Student: The target is the Blue (type 1) copper domain-containing protein from Hyphomicrobiales.
Target sequence: MVVIDQIDRMFDRKAVAMEKGDTLRFTNRDEFLHQIYVETDGFSFDSDEQAPGEVIDVTFPRQGDYEVRCGIHPRMSLAVSVE
Starting nanobody: QVQLQESGGGLVQAGGSLRLSCAASGYTDIISYMGWYRQAPGKEREFVAAIKRDGSPVYADSVKGRFTISRDNAKNTVYLQMNSLKPEDTAVYYCAALDRYLLSLSYWGQGTQVTVSS

Folding the sequences together gives this model.
């Protein structure tokens, strides 16, 4: 399990590498809404509104490269490499 | 402009139950949703539960299956039913409301103490 913080309208890193079956755990450390959104190569995930302090877990189904975005703050992006 | 009033805190034995209430007054149209946060001595304030604009509840993992959040729109009030309480649930519980334009927690109650004895 890898923890990714959302703070100051940013993910705490630009990229992360993980193995198939590993979980990304997204925090919300801001006092405003975030959203975890993925639309990559036949995989879709949408947390909808993520409340301050709410935790969202994502597991990626296949090897490959994915992009995680915040649907509320479109410039926020995290590259995910699943091996 | 928006006031939040908590009630229902107190002392309870482990395994017991409490029901918290939070009544919103003032310009409540500005509220997107309401939720509960808690702060134990020496710890950061943490998320407990929220009821979103569409009525969907969301919970912290530590309280899932034990706590239930609900809303009475006619009274502008949210409730937190806390069952199977544990000593680690001991904290000051704060009601908070999200401003629908800022998308941020802008309104807070004064807090109500919950103490769970073993």
């Amino acid at each position: 399990m890898v923890v990714i913080d959302q703070i100051d309208r940013m993910f705490d890193r630009k990229a992360v590498a993980m193995e198939k079956g590993d979980t990304l755990r997204f925090t919300n450390r801001d006092e405003f809404l975030h959203q975890i959104y993925v639309e990559t190569d036949g995989f879709s995930f949408d947390s909808d509104e993520q409340a301050p302090g709410e935790v969202i877990d994502v597991t990626f189904p296949r090897q490959g490269d994915y992009e995680v975005r915040c649907g509320i703050h479109p410039r926020m992006s995290l590259a995910v490499s699943v091996e | 402009q928006v006031q939040l009033q908590e009630s229902g805190g107190g002392l309870v034995q482990a395994g017991g139950s409490l029901r918290l209430s939070c009544a919103a007054s003032g310009y409540t149209d500005i509220i997107s949703y309401m939720g509960w946060y808690r702060q134990a001595p020496g710890k950061e304030r943490e998320f407990v539960a929220a009821i979103k604009r569409d009525g969907s509840p969301v919970y912290a993992d530590s309280v899932k299956g034990r706590f239930t959040i609900s809303r009475d729109n006619a009274k502008n009030t949210v409730y937190l039913q806390m069952n199977s309480l544990k000593p680690e649930d001991t904290a000051v519980y704060y009601c908070a409301a999200l401003d629908r334009y800022l998308l941020s927690l802008s309104y807070w109650g004064q807090g109500t103490q919950v103490t769970v004895s073993s």
Structures and rankings alike are computed by a prediction model; nothing here has been measured in the lab.

Student: Counting residues sequentially along each chain, the first candidate carries p.Ser104Asp plus p.Leu105Ile, both in CDR3. How does it compare with the starting design?

Tutor: It ranks worse, so the starting design remains the parent. There, Ser104 rests against the target's Phe32, while Leu105 pairs backbone to backbone with the target's Glu31 and packs against its Pro52. The model finds no dependable placement for the new pair, so their contacts can't be read. Putting a charged Asp against aromatic Phe32 may be part of the trouble, but the two substitutions aren't separated.

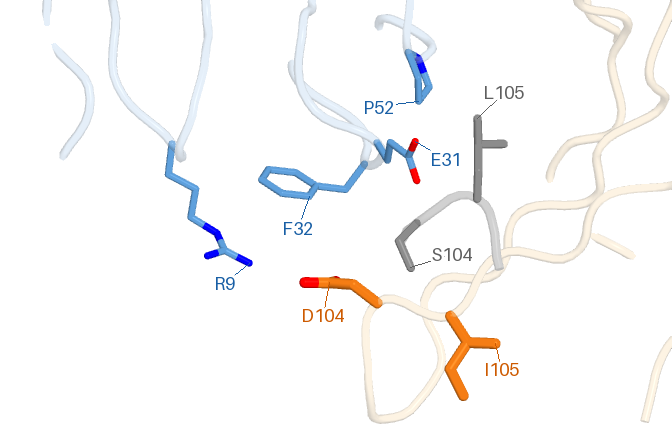
p.Ser104Asp plus p.Leu105Ile laid onto the parent's pose: old side chains gray, new ones orange, and target residues, including Glu31, Phe32 and Pro52, blue. Each close-up shows one of several predicted models, with close polar atoms joined by dashes; the description keeps to bonds found in a majority of the models.

Student: The next candidate has p.Val58Asn in CDR2 plus p.Leu98Tyr in CDR3. What happens?

Tutor: This one ranks better and becomes the parent. Val58 only packed against the target's Glu54. Asn58 keeps that packing and adds hydrogen bonds to Glu54 and to the backbone of the target's Val55, which a nonpolar Val side chain cannot make. Tyr98 still packs on the target's Leu33, as Leu98 did. There are losses too: Ser104 leaves Phe32, and Leu105 gives up its backbone bond with Glu31. The gain belongs to the pair, not demonstrably to either member.

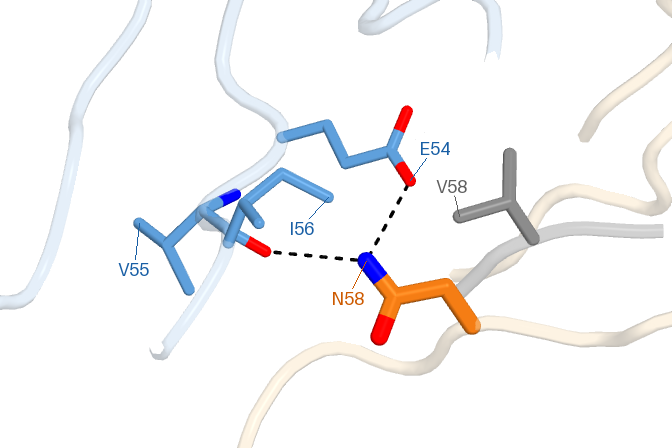
p.Val58Asn, with the target's Glu54, Val55 and Ile56.

Student: From that parent, what do p.Asn58Tyr plus p.Tyr98Phe do at the same two positions?

Tutor: They rank far worse, and the parent stays. At stake are Asn58's hydrogen bonds to Glu54 and the Val55 backbone, along with Tyr98's packing on the target's Leu33. The variant's interface is too uncertain to show what replaces them. Tyr is much bulkier than Asn, so crowding at position 58 is a plausible cause. The contacts offer no explanation for any effect of Phe98.

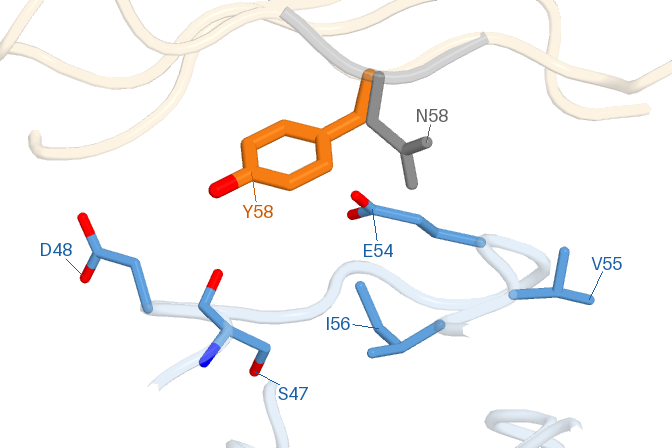
p.Asn58Tyr laid onto the parent's pose, with the target's Asp48, Glu54 and Val55.

Student: Now two CDR2 neighbors change: p.Lys52Ser plus p.Arg53Asn.

Tutor: The candidate falls far below the parent, which is kept. Lys52 is busy: it packs on the target's Asp48, hydrogen-bonds to the backbone of Glu49 and forms a salt bridge with Glu54. Arg53 merely grazes Asp48. No reliable contacts emerge for the replacements. Ser lacks the positive charge needed for the Glu54 salt bridge, which probably hurts, though Asn53 could contribute as well.

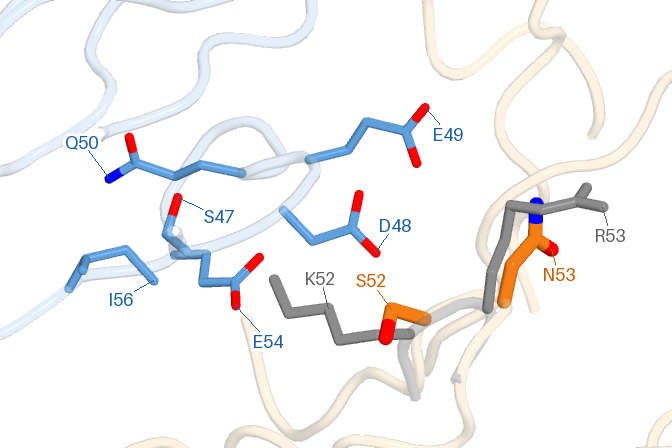
p.Lys52Ser plus p.Arg53Asn laid onto the parent's pose, with the target's Asp48, Glu49 and Glu54.

Student: A broader candidate combines p.Tyr33Ile in CDR1, p.Asn58Val in CDR2, and p.Leu102Arg plus p.Leu103Arg in CDR3.

Tutor: Far worse again, so no change of parent. Tyr33 packed on the target's Ala51 and hydrogen-bonded to Glu54; Ile33 packs on Leu33 and Ala51 but loses that bond. Val58 retains only packing on Glu54. Arg102, like Leu102, has no steady partner, while Arg103 trades light touches on Phe32, Leu33 and Ile72 for packing on Ile72 alone. Elsewhere, the binder's Asp61 loses its salt bridge with the target's Arg25. The lost hydrogen bonds may matter, but four substitutions share the result.

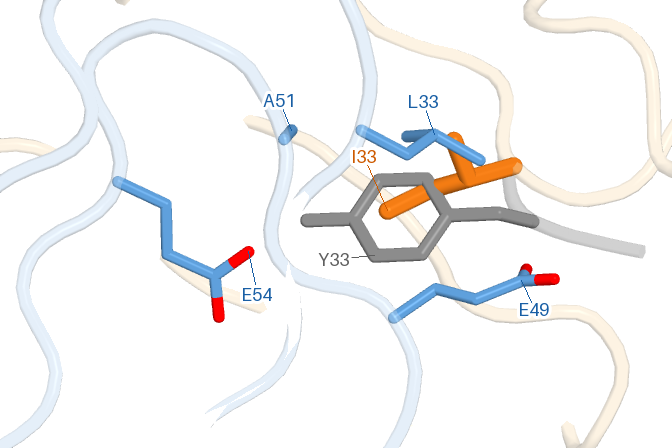
p.Tyr33Ile, with the target's Leu33, Glu49, Ala51 and Glu54.

Student: What about p.Asp99Glu alone, in CDR3?

Tutor: It ranks worse than the parent, which is retained. Asp99 has no steady target contact, and Glu99 only brushes Leu33. Neighboring Arg100 even gains a salt bridge with the target's Asp48. Those contacts don't account for the drop, so the cause remains open.

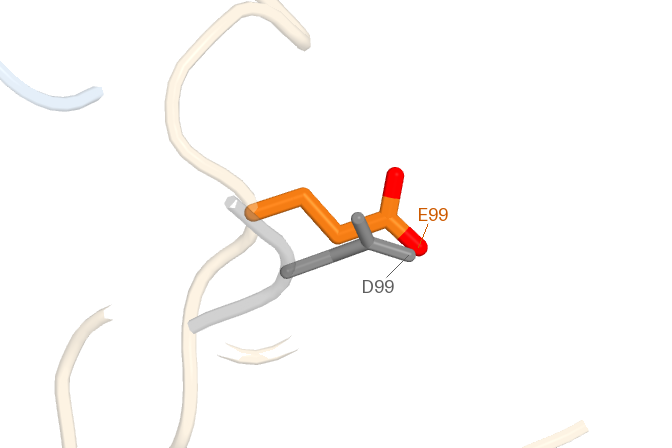
p.Asp99Glu, with no target residue close enough to be drawn.

Student: Next come p.Asn58Ser in CDR2 plus p.Ser104Asn in CDR3.

Tutor: This candidate ranks far worse, leaving the parent in place. Ser58 keeps the hydrogen bond and packing with Glu54, but loses the bond to the Val55 backbone; its shorter side chain may not reach. Asn104 moves from a faint touch on Leu33 to packing on Phe32, and the binder's Tyr33 gains packing on Leu33. Against that, Lys52 loses its salt bridge with Glu54. The two substitutions can't be judged separately.

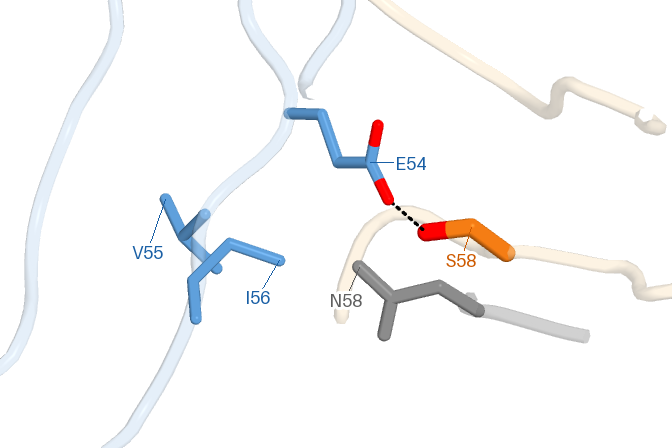
p.Asn58Ser, with the target's Glu54, Val55 and Ile56.

Student: Then p.Ser32Leu in CDR1 plus p.Lys52Arg in CDR2?

Tutor: Also far worse; the parent holds. Ser32 lightly touches the target's Glu49, while Lys52 has its contacts with Asp48, Glu49 and Glu54. No trustworthy interface is predicted for the new pair. Arg preserves Lys's positive charge, so charge loss can't be the explanation, and the contacts don't reveal which substitution is responsible.

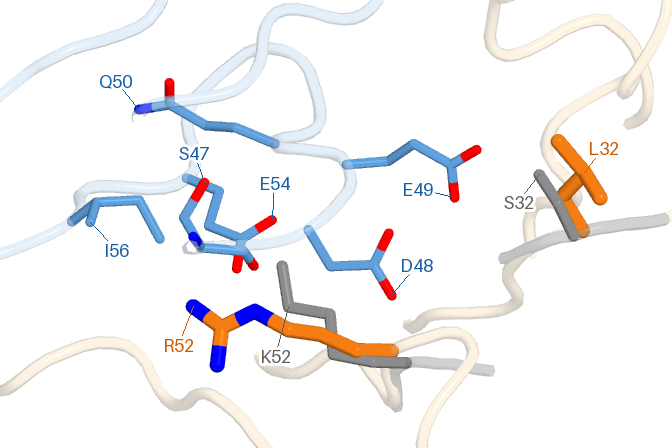
p.Ser32Leu plus p.Lys52Arg laid onto the parent's pose, with the target's Asp48, Glu49 and Glu54.

Student: Position 32 changes alone this time: p.Ser32Tyr.

Tutor: By itself, it ranks far worse than the parent, which carries on. Ser32 had only that slight touch on Glu49, so little was there to lose. Tyr is far larger, and it may crowd the interface in this particular parent. The model gives no settled position for it, so that remains a guess.

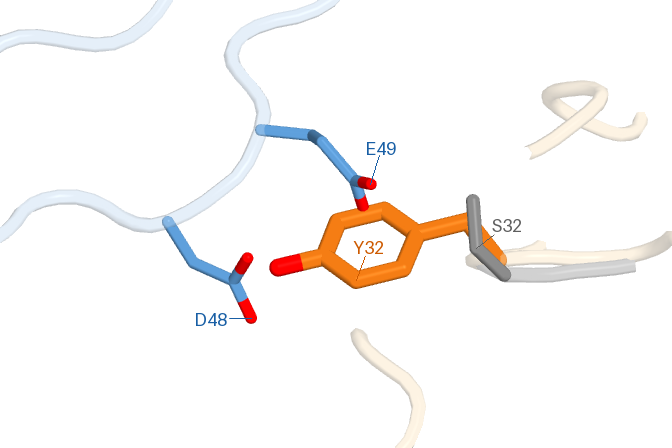
p.Ser32Tyr laid onto the parent's pose, with the target's Asp48 and Glu49.

Student: And p.Leu103Arg alone, in CDR3?

Tutor: Far worse, with the parent unchanged. Leu103 makes light contact with the target's Phe32, Leu33 and Ile72, all nonpolar. A charged Arg is probably a poor match for such surroundings. Its own contacts can't be read with confidence, but here the drop does belong to a single substitution.

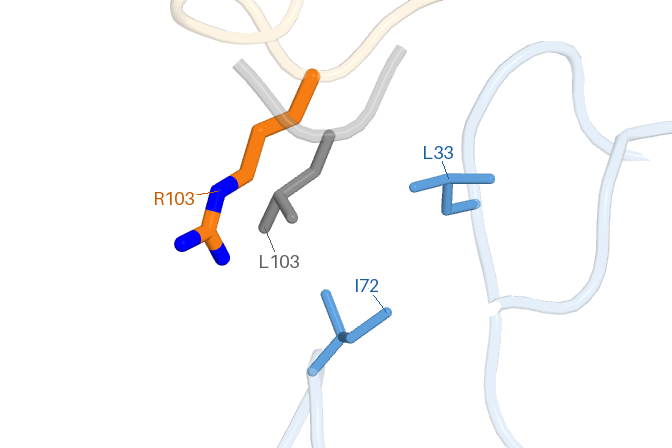
p.Leu103Arg, with the target's Leu33 and Ile72.

Student: The next candidate has p.Ser32Glu plus p.Tyr33Arg in CDR1, and p.Lys52Tyr plus p.Arg53Ile in CDR2.

Tutor: It ranks far worse, and the parent is kept. The old residues offered a light touch on Glu49 from Ser32, packing on Ala51 and a hydrogen bond to Glu54 from Tyr33, Lys52's polar network, and Arg53's faint touch on Asp48. Nothing reliable is modelled in their place. Tyr52 can't supply the positive charge that Lys52 pairs with Glu54, a likely handicap, but the four effects are tangled together.

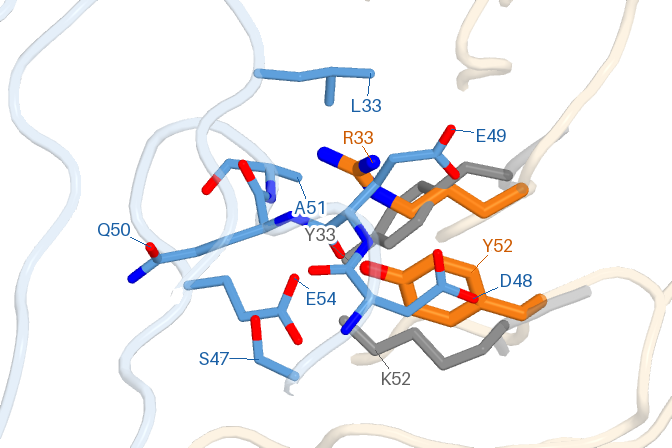
p.Tyr33Arg plus p.Lys52Tyr laid onto the parent's pose, with the target's Leu33, Glu49, Ala51 and Glu54.

Student: Now p.Tyr33Val in CDR1 plus p.Lys52Arg in CDR2.

Tutor: The pair ranks better and is the new parent. Val33 gives up Tyr33's contacts with Ala51 and Glu54, packing instead on the target's Leu33 and Glu49. Arg52 keeps everything Lys52 did and adds packing on Glu49; its positive charge suits this acidic patch. Arg100 also gains a hydrogen bond to Gln35 and packing on Ile72. One blemish appears: the binder's Asp54 sits near the target's Asp48, like charge beside like. Credit goes to the combination.

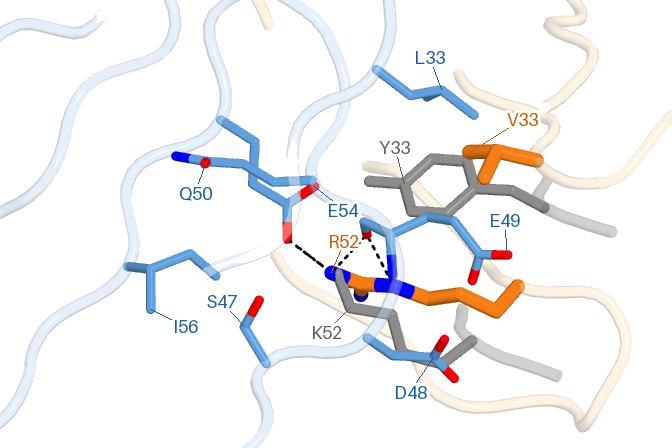
p.Tyr33Val plus p.Lys52Arg, with the target's Leu33, Asp48, Glu49 and Glu54.

Student: Building on that, what does p.Leu103Pro do by itself?

Tutor: It ranks better, so this becomes the parent. Leu103 was only skimming the target's Arg9 and His73, whereas Pro103 packs on Phe32. A nonpolar side chain against an aromatic one is a sensible match and may explain the improvement. Since nothing else changed, the gain can be assigned to this substitution.

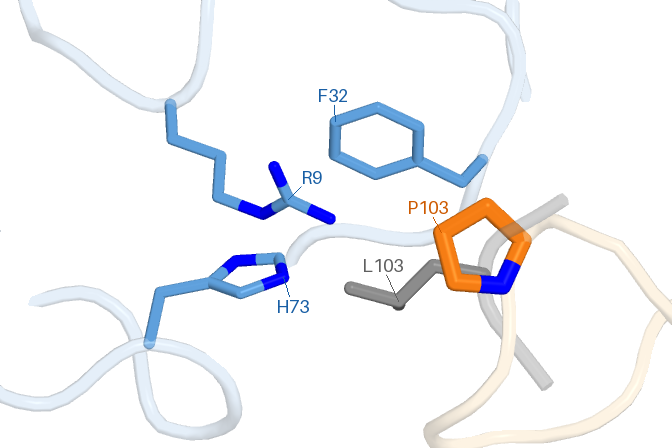
p.Leu103Pro, with the target's Arg9, Phe32 and His73.

Student: Four positions change next: p.Val33His in CDR1, p.Arg52Val plus p.Asn58Tyr in CDR2, and p.Tyr98Lys in CDR3.

Tutor: Far worse than the parent, which stays. This replaces Val33's packing on Leu33 and Glu49, Arg52's network with Asp48, Glu49 and Glu54, Asn58's hydrogen bonds, and Tyr98's packing on Leu33 and Pro52. The model can't place the substitutes dependably. Val52 has no charge with which to bridge Glu54, which probably costs something, but no single change can be blamed.

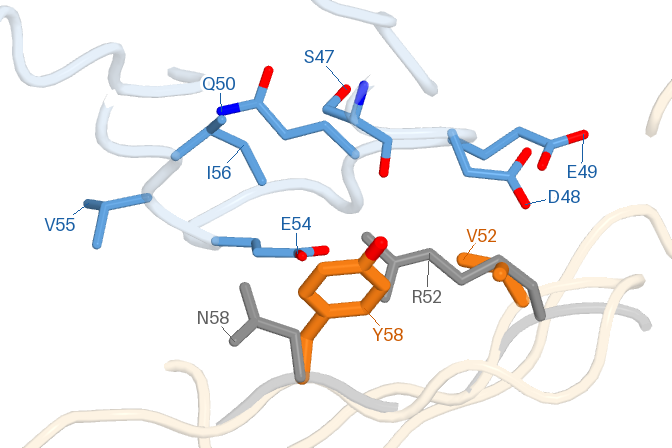
p.Arg52Val plus p.Asn58Tyr laid onto the parent's pose, with the target's Asp48, Glu49, Glu54 and Val55.

Student: And p.Val33Ile, p.Arg52Lys, p.Asn58Thr and p.Arg100Val, the last in CDR3?

Tutor: This set ranks far worse too; the parent is unchanged. Arg100 is the new element. It hydrogen-bonds to the target's Gln35 and the Gly71 backbone, forms a salt bridge with Glu49, and packs on Ile72. Val has no charged or polar group to replace the bonds, a probable loss. The other three look milder on paper, but with no confident interface their shares can't be weighed.

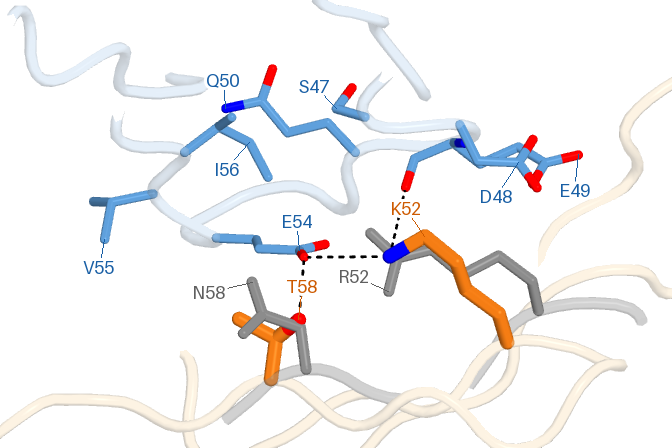
p.Arg52Lys plus p.Asn58Thr, with the target's Asp48, Glu49, Glu54 and Val55.

Student: Next, p.Val33Pro in CDR1 plus p.Asn58Asp in CDR2.

Tutor: It ranks far worse, so the parent remains. Val33 packs on Leu33 and Glu49, and Asn58 bonds to Glu54 and the Val55 backbone. Asp58 would bring a negative charge to the negative Glu54, so repulsion is a reasonable suspicion. Pro33's part is unknown, and the predicted interface is too unsettled to tell.

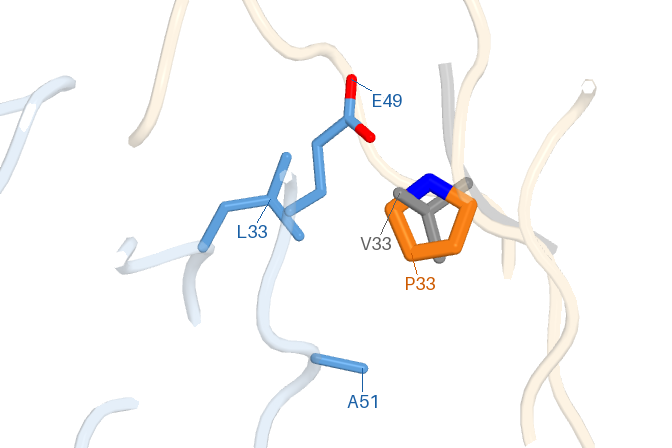
p.Val33Pro, with the target's Leu33, Glu49 and Ala51.

Student: Then p.Ser32Tyr plus p.Val33Leu in CDR1, p.Asp54Ser in CDR2, and p.Asp99Glu in CDR3.

Tutor: The combination ranks better and takes over as the parent. Tyr32 packs on Glu49, and the binder's Leu33 packs on the target's Leu33, Glu49 and Ala51. Ser54 removes the like-charge clash and hydrogen-bonds to Asp48, a likely benefit. Glu99 still just brushes Leu33. Around them, Phe47 gains Ala51, Arg52 bonds to the Ser47 backbone, and Ser104 packs on Phe32, though Pro103 loses its packing there. Tyr32 and Glu99 each ranked lower alone in an earlier parent, so context matters, and the credit is shared.

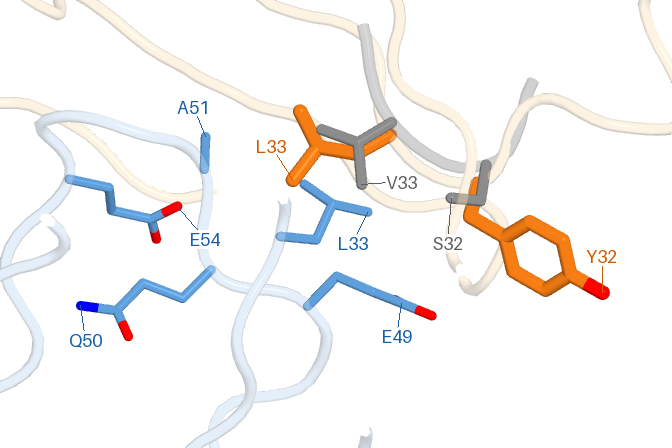
p.Ser32Tyr plus p.Val33Leu, with the target's Leu33, Glu49, Ala51 and Glu54.

Student: From there, p.Leu102Phe alone in CDR3?

Tutor: It ranks about level with the parent, which is therefore kept. Leu102 barely reaches the target's Arg9, and Phe102 has no steady contact. With so little interaction before or after, a flat result is unsurprising.

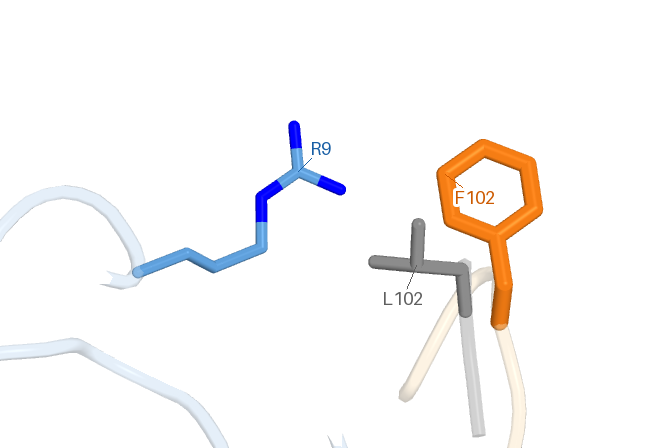
p.Leu102Phe, with the target's Arg9.

Student: And p.Tyr98Gln plus p.Arg100Tyr, both in CDR3?

Tutor: Far worse, and the parent stands. Tyr98 packs on Leu33 and Pro52; Arg100 holds Gln35, Glu49, the Gly71 backbone and Ile72. No dependable contacts are predicted for Gln98 or Tyr100. Tyr cannot replace Arg100's positive charge beside Glu49, a probable cost, but the pair is not resolved.

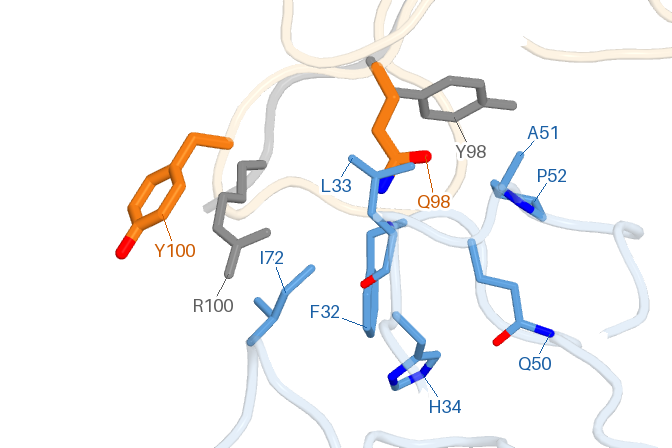
p.Tyr98Gln plus p.Arg100Tyr laid onto the parent's pose, with the target's Leu33, Pro52 and Ile72.

Student: Which design is the overall best?

Tutor: The one with Tyr32, Leu33, Ser54 and Glu99 added to the earlier gains. It is predicted to rank far better than the starting design.
Best design: QVQLQESGGGLVQAGGSLRLSCAASGYTDIIYLMGWYRQAPGKEREFVAAIRRSGSPNYADSVKGRFTISRDNAKNTVYLQMNSLKPEDTAVYYCAAYERYLPSLSYWGQGTQVTVSS

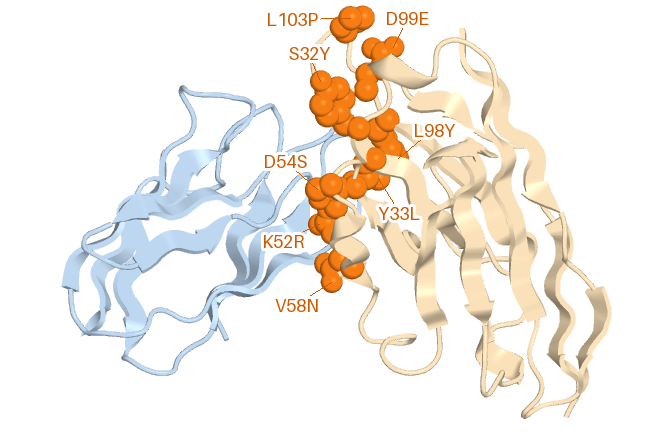
The whole complex, target pale blue and binder pale orange, with side chains that differ from the start as orange spheres.

Student: So what does this target want from a binder?

Tutor: The predictions favor a positive residue at 52, facing Asp48, Glu49 and Glu54. Arg sits there in the best design, Lys served earlier parents, and every candidate with an uncharged residue there ranks far worse, always alongside other changes. Arg100 also looks valuable for its polar and charged contacts; Val and Tyr fail there, again in company.

At 58, Asn is favored for its hydrogen bonds to Glu54 and Val55. Tyr, Val, Ser, Thr and Asp all appear in poorer candidates, though never alone. At 33, Val and then Leu accompany gains, while Ile, Arg, His and Pro accompany losses, so being nonpolar isn't enough. Tyr98 offers packing on Leu33 and Pro52, with its separate value untested.

At 103, the evidence is cleaner: Pro helps alone and Arg hurts alone. Ser54 appears preferable to an Asp near Asp48, though it arrived with other changes. Tyr32 seems to depend on its surroundings, and position 102 tolerates Phe without benefit. Broadly, avoid stripping positive charge from the acidic patch, adding negative charge beside it, or placing charge against the nonpolar surface around Phe32 and Leu33.